The target was a thioredoxin domain-containing protein: MVGVKVIGNDSEFQPELTSAGSRLAVVKFTMAGCRPCVRISPAFNMLSNKYPHVVFLEVDVHVCQATAAANNISATPTFLFFRNKVRIDQYQGADASGLEEKIKQHFKKNYYCFHCLTLILLTKLT

The starting binder was a nanobody, numbered sequentially along its chain: QVQLVESGGGLVQAGGSLRLSCAASESLSDDSAMGWFRQAPGPEREFVATIFWFNGATYYRNSVKGRFTISRDNAKNTVYLQMNNMKPEDTAVYYCAADRSSSGYKASNYDYWGQGTQVTVSS

In silico complex, binder last:
């Protein structure tokens, strides 16, 4: 099973987003010497197996400098969320449970597309 | 409070070499990175090189790869920037910086800065 796809250069990023299409794509922006990045790496790999319909990509900000600049990356680790090549969210941090909550949020949004009325009723509880 | 003191700047002929040093006033943790930035006349400090305490990983600005080498001496809490085959475009004030979280890669993420040392490369 291919879990996390490592982007090897700036020319590879946009094609991978195109290939992901309507699937959620989670992109980890990282550096090899970044200790928080190393710490969350096992959880990121585990999540890639737990959510096989979600595309997991990894981008080193120094290897893919133009990609990092175009996405306004200012620190690592930063996780960007894409659907249909559009950036829909971000998560900046090294907490695995926080990252998974973001994944669940966007995974569940596809489920609720068929039940938009039900989602509206849920938001009225506040 | 970490203080950073740069030394080794000066005037050098194009093609020449210069070595910068940056001493930190206290020990840095494994969560730290130290690096060099430079500022030519203009608004922004640009990244030059960084070294991570955790695993010794290094990164370089593309225009200096193969010419500049960052290194460290753990016993002295010091980083060095060996600059070889220098070019006039390397002329700048060079700043040493430290990032105690090792998570930043832009100047705005670095917590501590030295006062800067002038490097001038004449043609």
């Amino acid at each position: 099973m291919v879990g996390v796809k490592v982007i090897g250069n700036d020319s590879e990023f946009q094609p991978e987003l195109t290939s992901a299409g309507s699937r959620l794509a989670v992109v980890k922006f990282t550096m090899a010497g970044c200790r928080p990045c190393v710490r969350i790496s096992p959880a990121f790999n585990m999540l890639s197996n737990k959510y096989p319909h979600v595309v997991f990509l990894e981008v080193d900000v120094h290897v893919c400098q133009a990609t990092a600049a175009a996405n306004n990356i200012s620190a690592t680790p930063t996780f960007l969320f894409f659907r249909n090549k559009v950036r829909i969210d971000q998560y900046q941090g090294a907490d695995a449970s926080g990252l998974e909550e973001k994944i669940k949020q966007h995974f569940k949004k596809n489920y609720y597309c068929f039940h938009c009325l039900t989602l509206i009723l849920l938001t009225k509880l506040t | 409070q970490v203080q950073l003191v740069e030394s080794g700047g000066g005037l050098v002929q194009a093609g020449g070499s210069l070595r910068l040093s940056c001493a930190a006033s206290e020990s840095l943790s494994d969560d730290s990175a130290m690096g060099w930035f430079r500022q030519a006349p203009g608004p922004e400090r640009e990244f030059v090189a960084t070294i991570f305490w955790f695993n010794g990983a290094t990164y370089y600005r593309n225009s200096v790869k193969g010419r500049f080498t960052i290194s460290r001496d753990n016993a002295k809490n010091t980083v060095y920037l060996q600059m070889n085959n220098m070019k006039p475009e390397d002329t700048a004030v060079y700043y040493c910086a430290a990032d105690r979280s090792s998570s930043g890669y832009k100047a705005s993420n670095y917590d501590y800065w030295g006062q800067g040392t002038q490097v001038t490369v004449s043609s």

All structures were computed, so every effect on binding is a prediction rather than a measurement.

The first trial introduced S103T/G104K into CDR3. Binder S103 had hydrogen-bonded through its backbone to target T76, while G104 only grazed target M31, S74 and A75. The variant was expected to bind more tightly than the starting design and became the parent sequence. T103 kept the backbone-to-backbone bond with T76 and added packing against target P36 and T76, whereas K104 remained as marginal as the glycine. The extra methyl group of threonine plausibly supplied the gain, although neither mutation was tested alone.

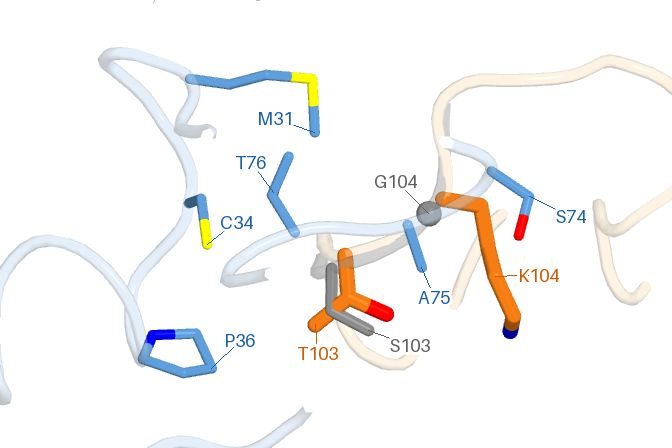
S103T/G104K beside target M31, P36, S74, A75 and T76, with old side chains in gray, new ones in orange and target residues in blue. These views use one predicted model apiece and draw its polar contacts as dashes; a bond that most other predictions lack is treated as absent in the text.

The second trial combined Y59W in CDR2 with Y105N in CDR3. Binder Y59 had rested against target M31, D60 and H62, with hydrogen bonds to D60 and the backbone of A32. In this parent, Y105 lay against target V61, H62, A68 and S74. The pair probably left the binder holding the target far less tightly, as modelled, and was discarded. No reliable pose emerged for the variant. Tryptophan lacks the tyrosine hydroxyl and asparagine lacks the ring, so both polar bonding and packing may have suffered.

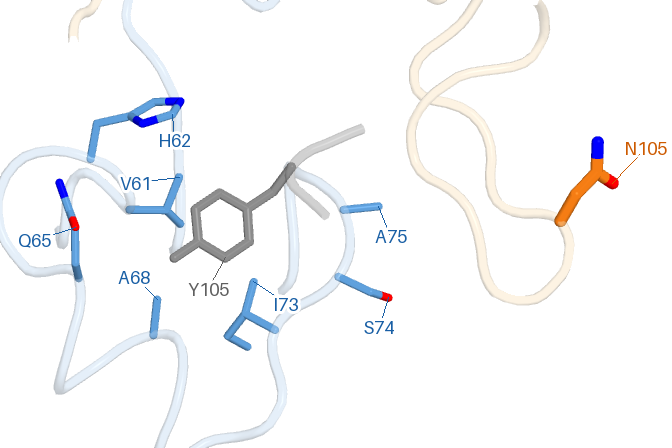
Y105N, superimposed on the parent pose, near target V61, H62, A68, I73 and S74.

The third trial tested T50G/T103S. Binder T50, in CDR2, had made no persistent contact with the target, while T103 touched target P36 and T76. The variant was predicted to bind worse, and the parent sequence was retained. S103 preserved the backbone pairing with T76 but gave up the packing. Elsewhere, binder D31 gained a salt bridge to target R39, while binder A57 and Y59 stopped packing against target A32 and D60, respectively. The result was consistent with a useful methyl group at position 103, but glycine at position 50 could also have loosened CDR2.

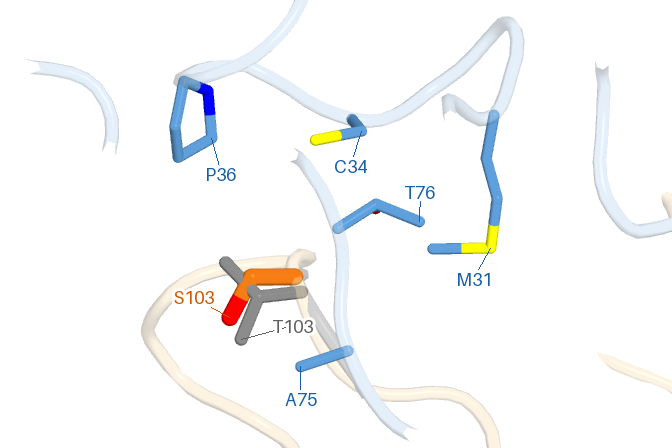
T103S with target M31, C34, P36, A75 and T76.

In the fourth trial, F54N/Y59E replaced two aromatic residues of CDR2. F54 had leaned on R35 and V38 in a target helix, and Y59 had spanned target M31, A32, D60 and H62. In the computation, this variant engaged the target much less strongly than the parent sequence did, and it was dropped. Its placement was too uncertain to assign contacts. Removing both rings presumably cost buried surface, and glutamate at position 59 would have brought a negative charge close to target D60.

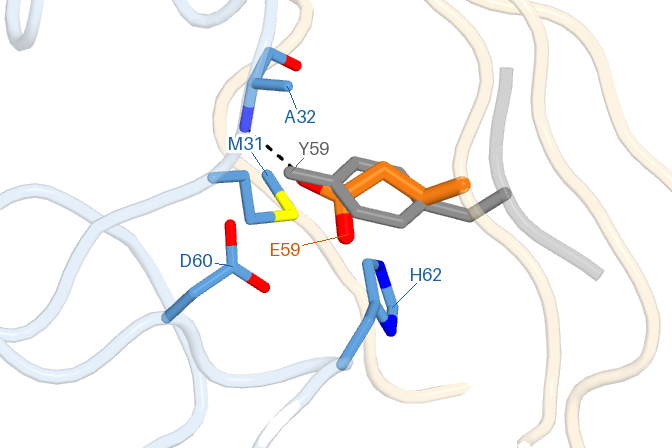
Y59E with target M31, A32, D60 and H62.

The fifth trial made Y59H alone, changing the binder residue that hydrogen-bonded to target D60 and the A32 backbone. According to the structural model, Y59H decreased binding, so tyrosine stayed. The complex could not be modelled with confidence, but this single mutation tied the loss to position 59. Histidine is aromatic and can form hydrogen bonds, yet it is shorter than tyrosine and probably could not reach the same partners while covering target M31 and H62.

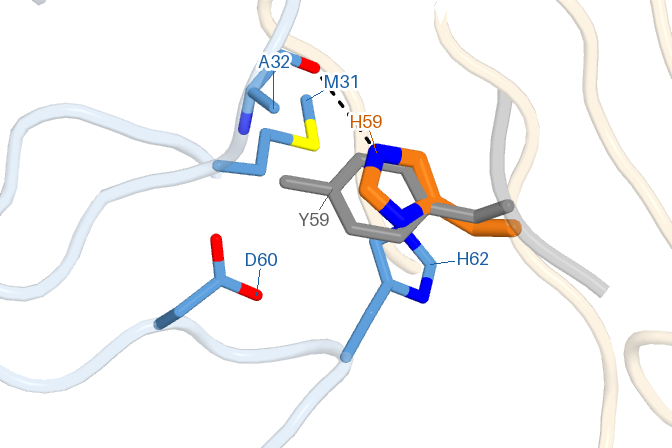
Y59H beside target M31, A32, D60 and H62.

The sixth trial placed tyrosines in CDR2 and CDR3 through T50Y/K106Y. Binder T50 had no steady partner on the target, and K106 had lain against target S74. Weaker binding was expected of this variant than of the parent sequence, and neither mutation was kept. The modelling gave no dependable arrangement for the new rings. Either might have crowded the interface or disturbed the neighboring loops, and their effects could not be separated.

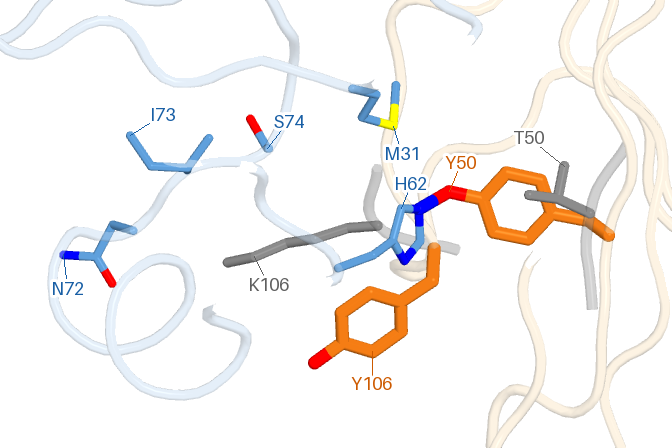
T50Y/K106Y with target M31, H62, N72, I73 and S74.

The seventh trial, N55Q/Y105W, enlarged two binder side chains while broadly preserving their chemistry. N55, in CDR2, had hydrogen-bonded to the backbone of target A32, and Y105 had contacted target V61, H62, A68 and S74. The mutations probably left the binder less tightly bound, by prediction, and were set aside. With no trustworthy pose, the reason remained conjectural. The extra methylene of glutamine could have misplaced the amide, and an indole may have fitted poorly in the space occupied by tyrosine.

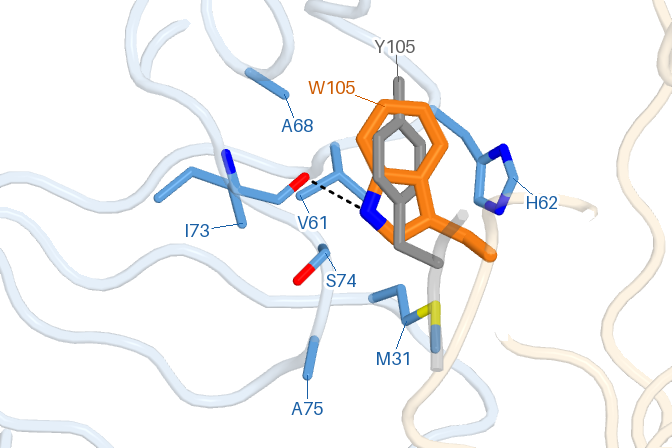
Y105W among target M31, V61, H62, A68, I73 and S74.

The eighth trial altered CDR3 with S102E/Y105S. Binder S102 had formed a hydrogen bond to the backbone of target R35, while Y105 covered the target patch around V61 and S74. The variant was computed to bind worse and was not carried forward. Its binding geometry was unresolved. Serine at position 105 would have left much of that patch uncovered, and glutamate at position 102, although opposite in charge to R35, could not have donated a hydrogen bond as the serine hydroxyl can.

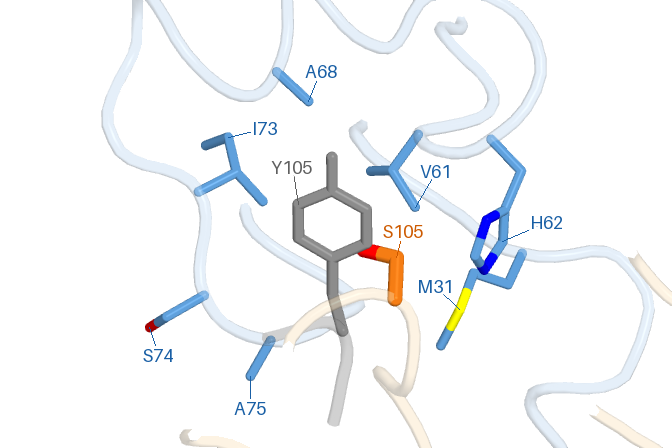
Y105S, superimposed on the parent pose, near target M31, V61, H62, A68, I73 and S74.

The ninth trial examined F54L/Y59N. Binder F54 had contacted target R35 and V38, and Y59 had combined packing on target M31, D60 and H62 with hydrogen bonds to A32 and D60. The modelled variant engaged the target less strongly than the parent sequence, which remained in place. No new contacts could be established, but asparagine was probably too short to stand in for tyrosine. The predicted loss was smaller than with F54N/Y59E, perhaps because leucine remained hydrophobic or because asparagine brought no negative charge toward D60.

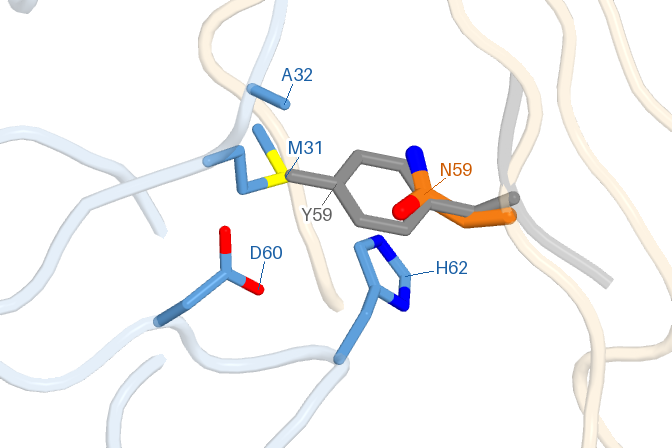
Y59N with target M31, A32, D60 and H62.

The tenth trial paired A57G in CDR2 with Y105N. The methyl group of binder A57 had touched target A32, and the Y105 ring had sat against target V61, H62, A68 and S74. The structural model indicated a large decrease in binding, and the pair was rejected. The variant did not settle into a credible pose. Both variants containing Y105N thus fared far worse than their parent, which suggested that the ring mattered, although each carried a second mutation that could have contributed.

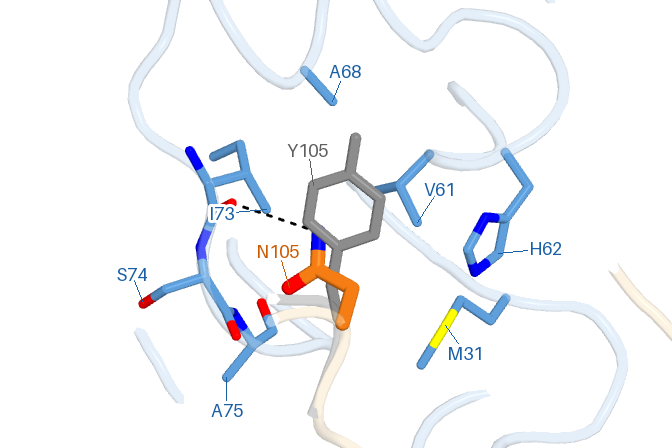
Y105N among target M31, V61, H62, A68, I73 and S74.

The eleventh trial made the single mutation N55G, at the binder residue that hydrogen-bonded to the backbone of target A32. Compared with the parent sequence, the variant was expected to bind more weakly, and asparagine was retained. Its contacts could not be read reliably. Loss of the side-chain amide was the simplest explanation, although glycine may also have made CDR2 more flexible.

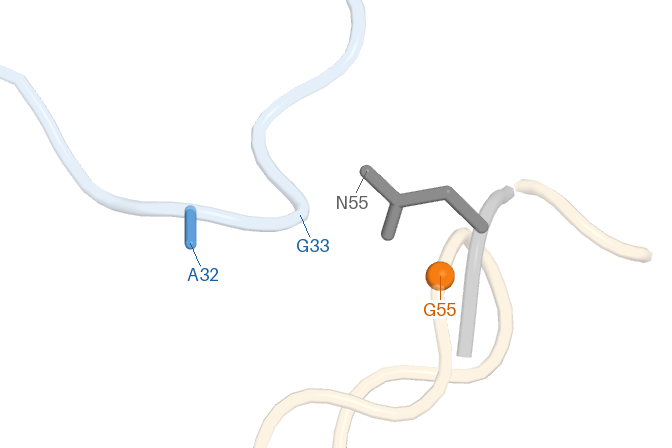
N55G beside target A32 and G33.

The twelfth trial removed a hydroxyl group from CDR3 through Y110F. Binder Y110 had made no lasting contact with the target. On the computed evidence, Y110F probably left the binder holding the target far more tightly, and the variant became the parent sequence. F110 made no lasting contact either, so the contacts did not explain the gain. An indirect effect on how CDR3 folded against the body of the nanobody was one possibility.

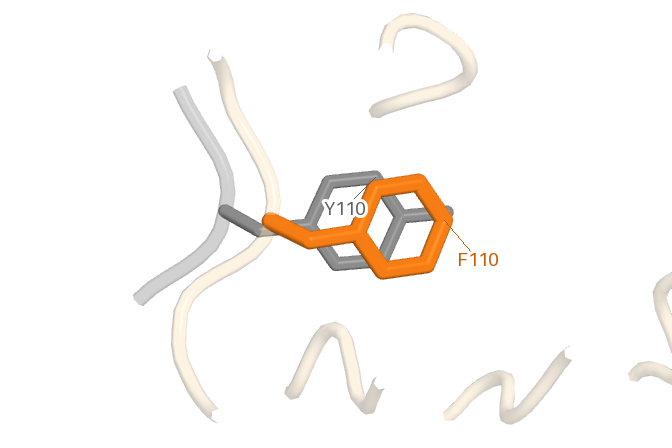
Y110F in the binder, with no target residue close enough to be drawn.

The thirteenth trial introduced A57V/S108E. Binder A57 had touched target A32, whereas S108, in CDR3, had no consistent target contact. The variant was predicted to bind better and was adopted as the parent sequence. V57 reached both A32 and G33 of the target, and binder F52 gained packing against target C34. E108, like the serine, had no regular partner. A fuller hydrophobic fit against this target loop was the likely reason, although an indirect contribution from E108 could not be excluded.

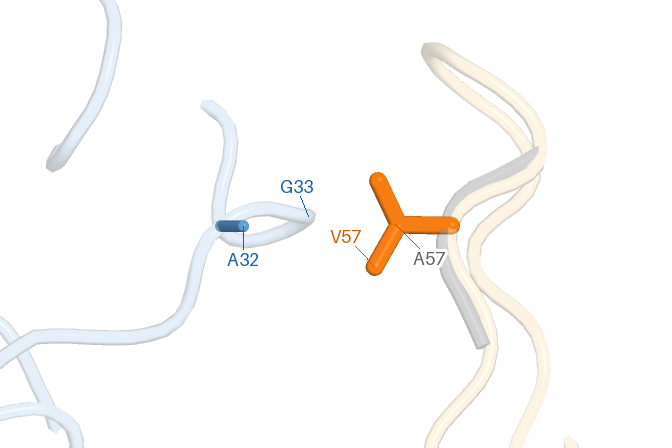
A57V beside target A32 and G33.

The fourteenth trial lengthened an acidic side chain in CDR1 with D30E. In this parent, binder D30 only brushed target R35. The variant was calculated to engage the target about as strongly as the parent sequence did, and the mutation was not adopted. E30 formed a salt bridge with R35. That bridge may have added little because the cost of desolvating and ordering a flexible charged side chain can offset the attraction.

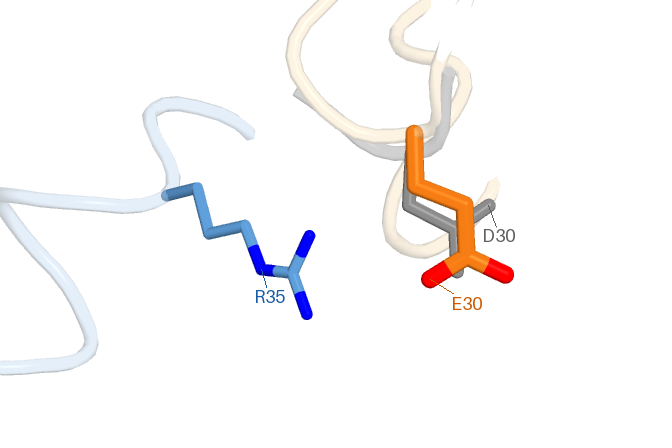
D30E with target R35.

The fifteenth trial, T103V, exchanged a hydroxyl for a methyl group in a side chain of similar shape. Binder T103 had packed against target P36 and T76 and paired with the T76 backbone. According to the structural model, T103V sharply decreased binding, and threonine was kept. V103 preserved those local contacts, but others disappeared: binder F52 lost its packing on target C34, binder K104 its packing on target A75, and binder N109 its hydrogen bond to the backbone of target S74. The threonine hydroxyl may therefore have helped hold CDR3 in a shape that supported the wider interface.

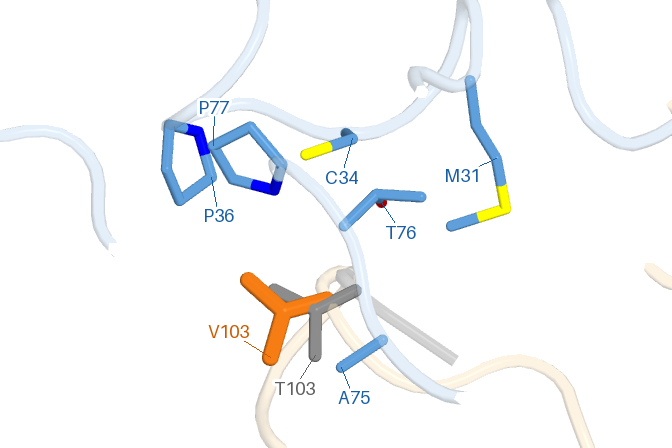
T103V with target M31, C34, P36, A75, T76 and P77.

The best design overall came from the thirteenth trial and carried A57V/S103T/G104K/S108E/Y110F: QVQLVESGGGLVQAGGSLRLSCAASESLSDDSAMGWFRQAPGPEREFVATIFWFNGVTYYRNSVKGRFTISRDNAKNTVYLQMNNMKPEDTAVYYCAADRSSTKYKAENFDYWGQGTQVTVSS

It was predicted to bind far better than the starting nanobody, and its interface was modelled with confidence.

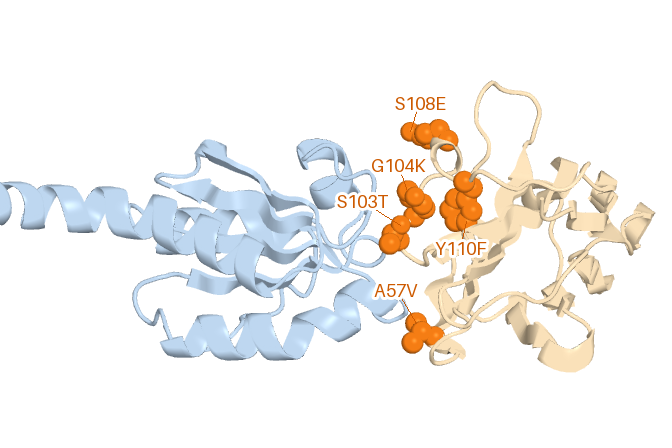
The final complex, with the target in pale blue, the binder in pale orange and the side chains that differ from the start as orange spheres.

Overall, the predictions favored a binder that surrounded the target loop from M31 to C34 with aromatic side chains and well-placed hydrogen bonds. In CDR2, this meant F52 against target M31, G33 and C34, F54 against target R35 and V38, a short amide at position 55 for the target A32 backbone, and a compact hydrophobic residue such as valine at position 57. Position 59 was best served by tyrosine, which combined packing with hydrogen bonds to target A32 and D60. On the flanks, binder D31 formed a salt bridge with target R35, and framework F47 rested on target H62.

In CDR3, the predictions favored threonine at position 103, against target P36 and T76, and tyrosine at position 105, which in the final model covered target M31, V61, I73 and S74 and bonded to the I73 backbone. Binder S102 and N109 bonded to the target backbone at R35 and S74, respectively, and K104 lay against target A75. Phenylalanine was strongly preferred to tyrosine at position 110, despite having no steady target contact. The models argued against histidine at position 59, glycine at 55 and valine at 103. Every variant that replaced binder F54, Y59 or Y105 was predicted to bind less well, although F54 and Y105 were changed only alongside other residues.